# Side-chain changes in a minibinder against the bacterial ribonuclease VapC

The target was the bacterial ribonuclease VapC: MTRLLLDSSAYIAFKKRHPEVVETLTQAEEIWISPIVLGELRAGFLQGSKRESNERELRLFLESSRVSVLIVDEETSDRYAIIRVALKKAGTPVAANAIWIAANAMQHGLPILTSDHDFQKIPQVIVRHFSPV

The starting minibinder was: NPRARRRLRQILRRSRERGDGRIDPLDLILALKVKAPAEDEGDDDPEVKAQLAEIFRIAAAQAAAD

Here is the predicted structure of the unmutated complex.
């Protein structure tokens, strides 16, 4: 797998040296991260006691030439609407943040690396699921 | 340790394919996760040791050149 979108759960698993996630990131040539994921991570850092060190580690991660931050734009909004309506019709509710992340992935044809089962409810995206430790 | 050897080979391959020969910051983090303290017997693999030594030589040269 050479291109992927990294979800919050996968970033946290990477920091904890999850062997499958570490291998996946070693093999990937393009690692994309949504602004929604960055917001989730930074909100978590603000609630914890290690904000400074967590921000420094994230900054180093984002400096990689293999890592790029996605843009949320009008085309993202179009995909959000498609996914949200499909989920409502299926009766399978998913949090708004996950729908935005999936819309970013759909827009760019990116598989999502995640341990969150909610993404598996979204048929418009490909999920590379891993089990948390 | 074939998994560790494959990871380190890929990190070194990316360094060689860069125009500047540098180790990418994420690849350095990934190499460090192979050498994590309190880990298993993988540190005895002479190929892994050689690969890690090469990666850290490149990183040290990068830091010196700034």
């Amino acid at each position: 797998m050479t291109r992927l979108l990294l979800d919050s759960s996968a970033y946290i698993a990477f920091k904890k040296r999850h062997p499958e996630v570490v291998e996946t990131l070693t093999q990937a040539e393009e690692i994309w991260i949504s602004p929604i994921v960055l917001g989730e991570l930074r909100a978590g850092f603000l609630q914890g006691s290690k904000r400074e060190s967590n921000e420094r580690e994230l900054r180093l991660f984002l400096e990689s030439s293999r890592v790029s931050v996605l843009i949320v734009d009008e085309e993202t909004s179009d995909r959000y609407a498609i996914i949200r309506v499909a989920l409502k019709k299926a009766g399978t509710p998913v949090a708004a943040n996950a729908i935005w992340i999936a819309a970013n992935a759909m827009q760019h044809g990116l598989p999502i690396l995640t341990s969150d089962h909610d993404f598996q409810k979204i048929p418009q995206v490909i999920v590379r699921h891993f089990s948390p430790v | 340790n074939p998994r560790a050897r494959r990871r380190l080979r890929q990190i070194l391959r990316r360094s060689r394919e860069r125009g500047d020969g540098r180790i990418d910051p994420l690849d350095l983090i990934l190499a460090l996760k192979v050498k994590a303290p309190a880990e298993d017997e993988g540190d005895d693999d002479p190929e892994v040791k050689a690969q890690l030594a090469e990666i850290f030589r490149i990183a040290a040269a990068q830091a010196a050149a700034d």

All structures and binding outcomes described here were predicted by computation, and none was measured.

## 1. Leu26Thr

Leu26Thr, in the binder's second helix, lowered predicted affinity relative to the starting design. Leucine had rested against target Phe14 and Phe61, whereas the variant could not be placed reliably. Threonine was probably too short and polar for this aromatic patch.

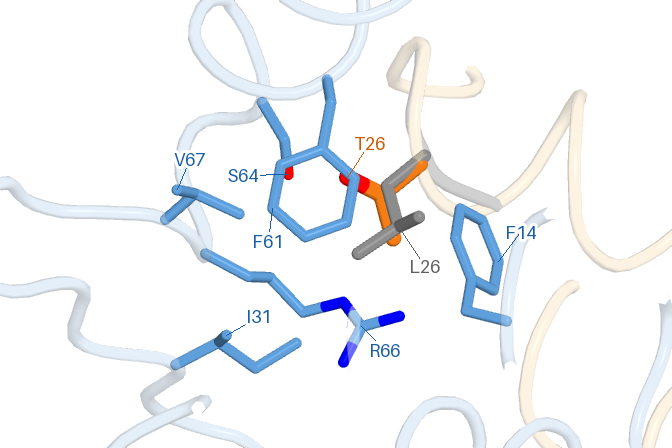
Leu26Thr overlaid on the earlier pose, with the old side chain gray, the new one orange, and target residues including Phe14 and Phe61 blue. Only one of the repeated predictions is pictured each time, with dashes for its possible hydrogen bonds; the text goes by what most predictions agree on, which may be fewer bonds.

## 2. Leu30Phe

With Leu30Phe, one helical turn along, the modelled interface deteriorated. Leucine had packed against target Leu25 and Thr26. No convincing complex emerged with phenylalanine, suggesting that its rigid ring did not fit.

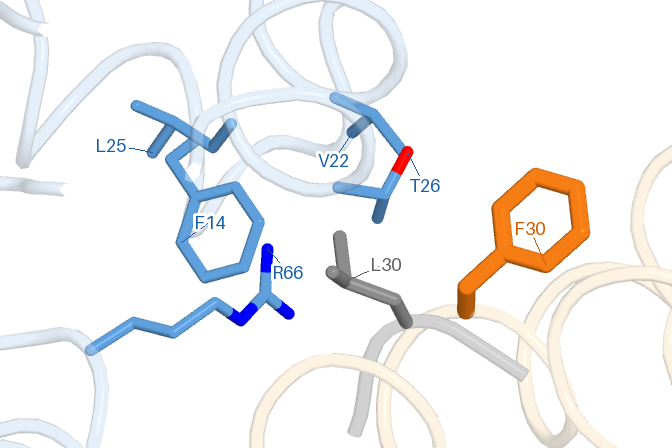
Leu30Phe beside target Phe14, Leu25 and Thr26.

## 3. Leu30Ile

Leu30Ile made predicted binding much stronger, and this variant became the incumbent, the design on which further changes were built. Isoleucine kept the contact with target Thr26 and exchanged Leu25 for Phe14. Binder Arg7 and Leu26 also gained packing, although salt bridges to target Glu29 were lost. Since the isomers are equal in size, branching nearer the backbone probably gave a better fit.

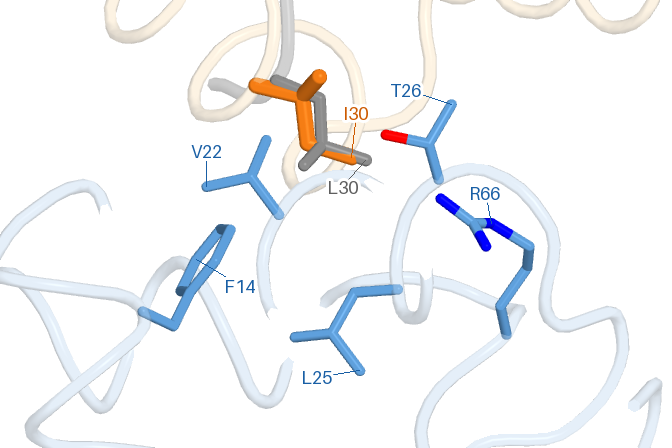
Leu30Ile among target Phe14, Val22, Leu25 and Thr26.

## 4. Lys33Phe

Lys33Phe, in the second helix, was predicted to be tolerated but brought no clear gain and was not kept. Both side chains lay against target Phe14 and Arg17. The ring added contact with target Val22, perhaps offsetting the loss of lysine's hydrogen bonds to the backbone of Phe14 and Lys15.

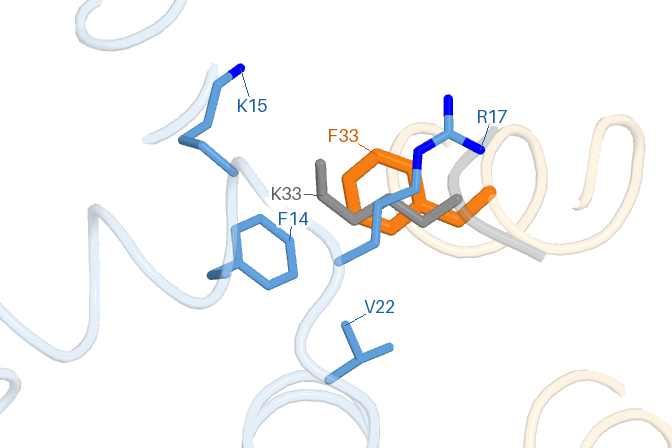
Lys33Phe with target Phe14, Lys15, Arg17 and Val22.

## 5. Asp24Tyr

The loop change Asp24Tyr was computed to be highly unfavorable. Aspartate had hydrogen-bonded to target Ser64 and paired with Arg66. Tyrosine removed the charge and added bulk, either of which might explain why the binder found no dependable placement.

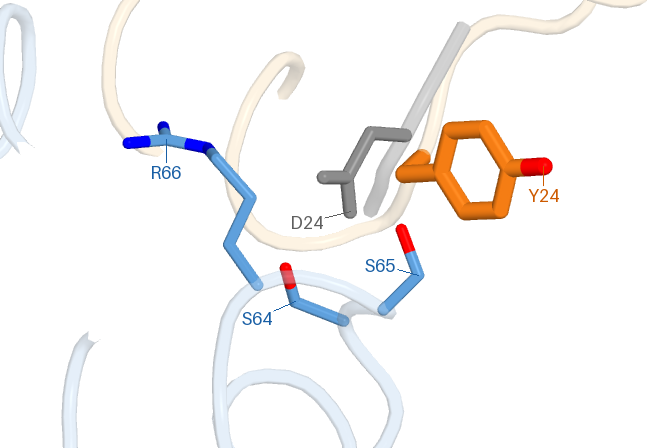
Asp24Tyr superimposed on the earlier pose, near target Ser64, Ser65 and Arg66.

## 6. Arg3Tyr

Predicted affinity was far lower after Arg3Tyr, in the first helix. Arginine had only grazed target Pro19 and Glu23, yet the variant had no well-defined binding mode. Such slight contacts did not explain so large an effect.

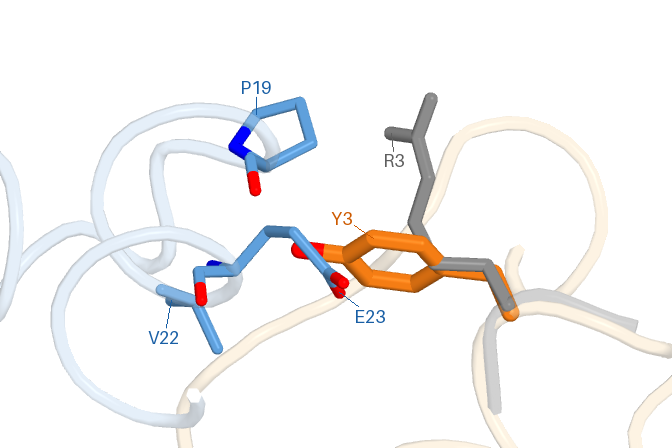
Arg3Tyr laid onto the earlier pose, beside target Pro19, Val22 and Glu23.

## 7. Ile30Asn

Ile30Asn was predicted to be severely damaging. Isoleucine had nestled against target Phe14 and Thr26; with asparagine, the arrangement of the complex became uncertain. An amide buried there would probably shed water without finding adequate hydrogen-bonding partners.

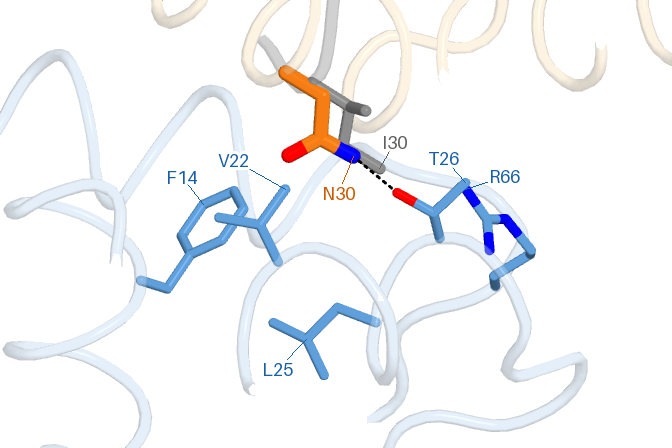
Ile30Asn facing target Phe14, Leu25 and Thr26.

## 8. Leu26Trp

The modelled interface deteriorated sharply with Leu26Trp. In the incumbent, leucine touched target Phe14, Phe61, Ser64 and Arg66, but the variant yielded no trustworthy pose. Hydrophobicity alone was apparently insufficient, and the indole was probably too large.

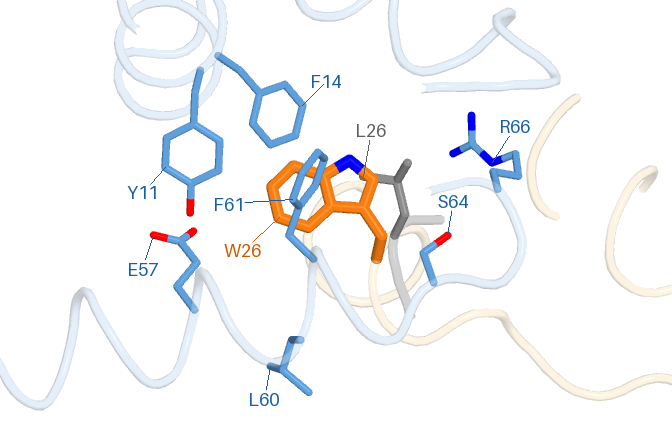
Leu26Trp amid target Phe14, Leu60, Phe61, Ser64 and Arg66.

## 9. Pro37Thr

Pro37Thr, late in the second helix, gave much higher predicted affinity and joined Leu30Ile in the incumbent. Proline had made no persistent target contact, whereas threonine hydrogen-bonded to target Arg17. Elsewhere, binder Arg7, Asp24 and Pro25 gained contacts with target Glu23, Ser65 and Glu63, respectively. Besides supplying a hydroxyl, the change may have relieved a proline's distortion of the helix.

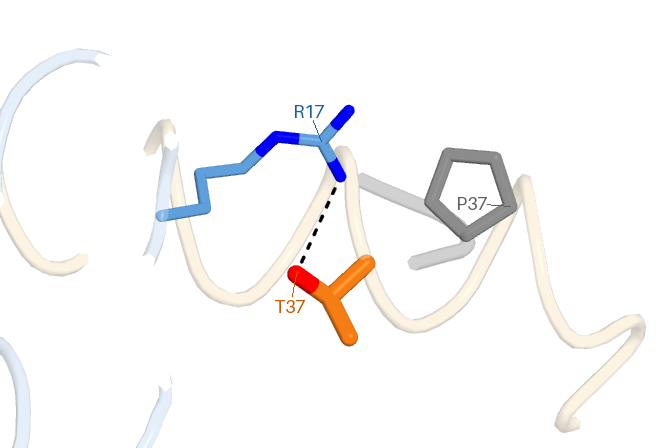
Pro37Thr next to target Arg17.

## 10. Asp24Glu

Predicted binding was weaker with Asp24Glu. Glutamate preserved the hydrogen bonds to target Ser64 and Ser65 and added a salt bridge to Arg66, while its packing shifted from Ser64 to Arg66. These contacts did not readily explain the decline, though the shorter aspartate may have seated the loop better.

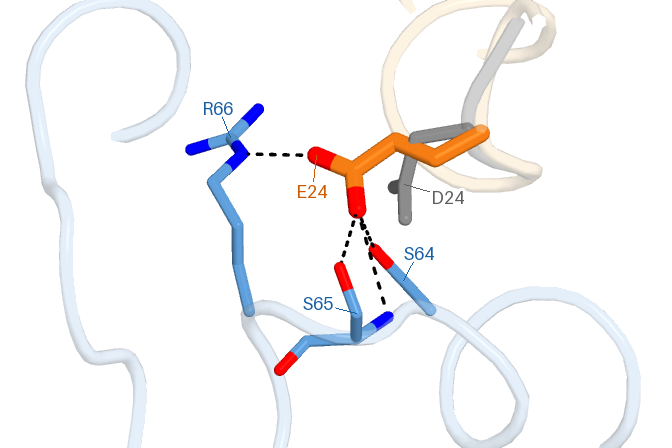
Asp24Glu alongside target Ser64, Ser65 and Arg66.

## 11. Asp27Trp

Asp27Trp, in the second helix, was computed to be strongly unfavorable. Tryptophan lay against target Thr26 and Arg66 but forfeited aspartate's salt bridge to the latter. Binder Arg14 also lost its hydrogen bond and packing with those residues, suggesting that the ring disrupted a polar network worth more than the surface it covered.

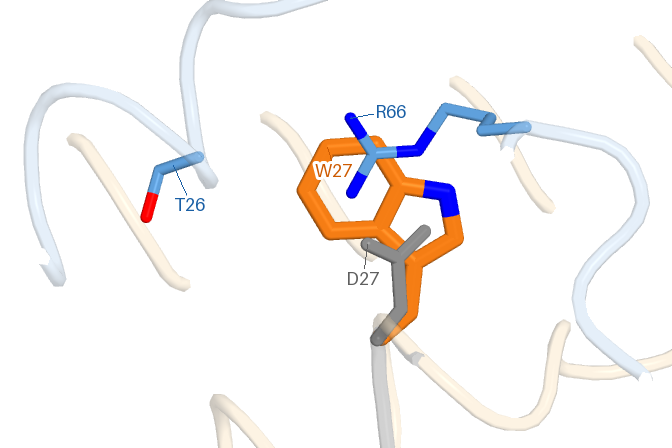
Asp27Trp with target Thr26 and Arg66.

## 12. Ile29Lys

Ile29Lys, in the same helix, was predicted to be damaging. Isoleucine had spanned target Phe14, Leu60 and Phe61, while lysine reached only Phe14. A salt bridge formed between binder Arg14 and target Glu29, but other contacts lapsed. The charged side chain seemed a poor cover for this nonpolar patch.

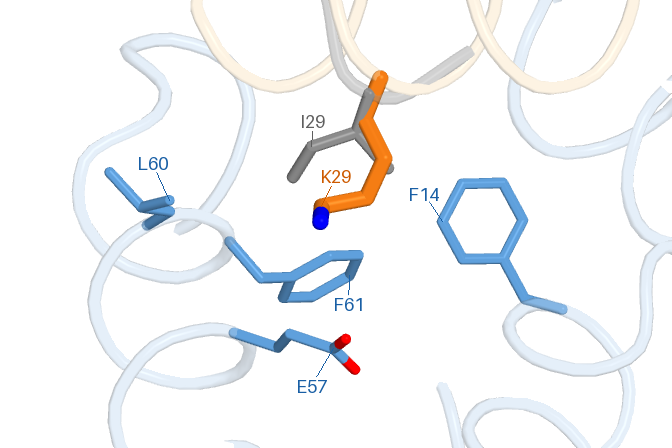
Ile29Lys near target Phe14, Glu57, Leu60 and Phe61.

## 13. Arg14Phe

Arg14Phe, in the first helix, led to lower predicted affinity. Arginine had hydrogen-bonded to the backbone of target Thr26 and leaned on Arg66; phenylalanine scarcely reached either. Those interactions apparently outweighed any repulsion between the neighboring arginines.

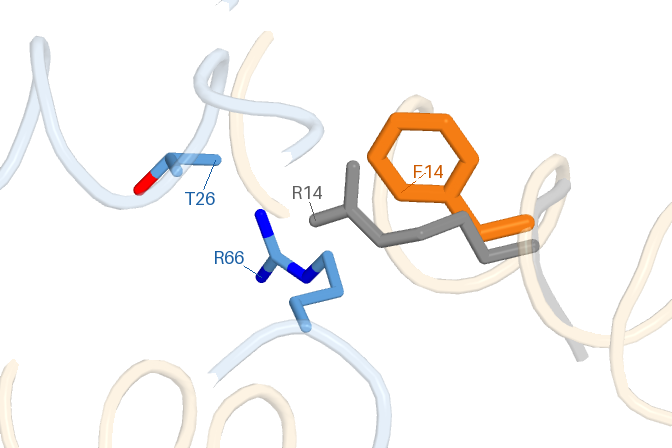
Arg14Phe opposite target Thr26 and Arg66.

## 14. Lys33Arg

With Lys33Arg, predicted binding became far weaker. Arginine retained contact with target Arg17, but lost lysine's salt bridge to Glu57 and its packing on Phe14, and bonded to the backbone of Phe14 instead of Lys15. Binder Ala36 also lost its backbone hydrogen bond to target Arg17. Since phenylalanine had been tolerated in an earlier incumbent, the likely fault was the geometry of the guanidinium group rather than a strict need for lysine.

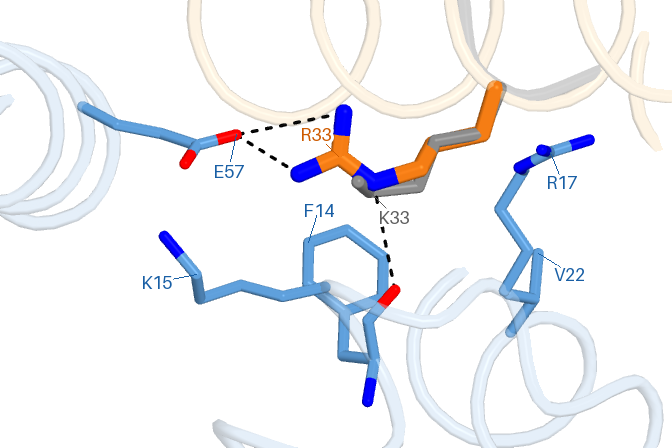
Lys33Arg among target Phe14, Lys15, Arg17 and Glu57.

## 15. Leu26Arg

Leu26Arg caused a marked deterioration of the modelled interface. Leucine's packing against target Phe14, Phe61 and Arg66 gave way to an unreliable pose. Arginine would have brought a long, charged side chain into a largely nonpolar site beside another positive charge.

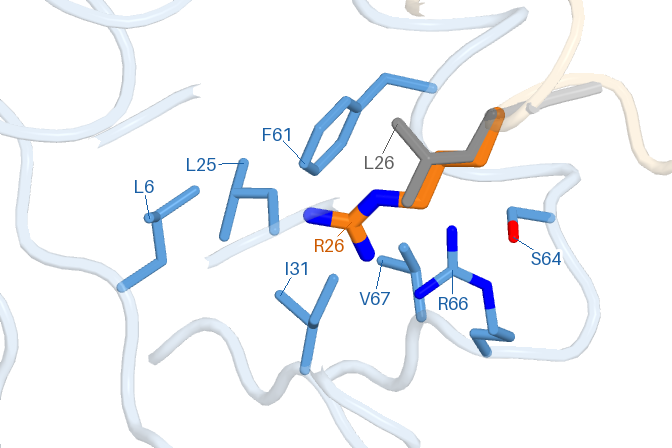
Leu26Arg overlaid on the earlier pose, with target Leu25, Ile31, Phe61 and Arg66.

## 16. Arg7Ile

Arg7Ile, in the first helix, was predicted to be advantageous and was kept. Isoleucine maintained packing on target Glu23 and Thr26 but gave up the Val22 contact, the Glu23 salt bridge and a hydrogen bond to the Pro19 backbone. Binder Arg3 took over both polar interactions and packed against target Pro19. This division of labor may have outweighed small packing losses elsewhere.

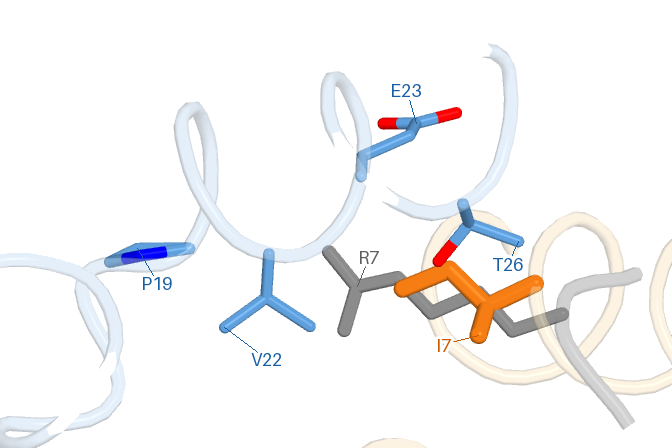
Arg7Ile beside target Pro19, Val22, Glu23 and Thr26.

## The final design and what the target favored

The best design carried Arg7Ile/Leu30Ile/Pro37Thr, and its predicted binding was much stronger than that of the start: NPRARRILRQILRRSRERGDGRIDPLDLIIALKVKATAEDEGDDDPEVKAQLAEIFRIAAAQAAAD

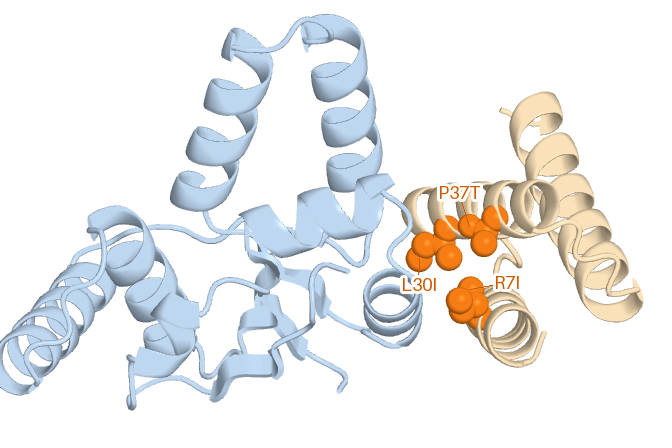
The final complex, with the target pale blue, the binder pale orange and the Arg7Ile/Leu30Ile/Pro37Thr side chains as orange spheres.

The predictions favored a core of medium-sized aliphatic side chains, with binder Leu26, Ile29 and Ile30 covering target Phe14, Thr26, Leu60 and Phe61. Shape mattered enough for isoleucine to outperform leucine greatly at position 30.

Around that core, they favored well-placed polar groups on the binder: a short carboxylate at 24 for target Ser64 and Ser65, an acid at 27 for Arg66, arginine at 14 for the Thr26 backbone, and threonine rather than proline at 37 for Arg17. Binder position 33 accepted lysine or phenylalanine against target Phe14 and Arg17. The first helix fared best with isoleucine at 7 and arginine at 3, the latter engaging target Pro19 and Glu23.

The predictions argued against polar or charged residues in the core, aromatic replacements at binder positions 3, 14, 24, 26, 27 and 30, and even the charge-preserving substitutions of glutamate at 24 and arginine at 33.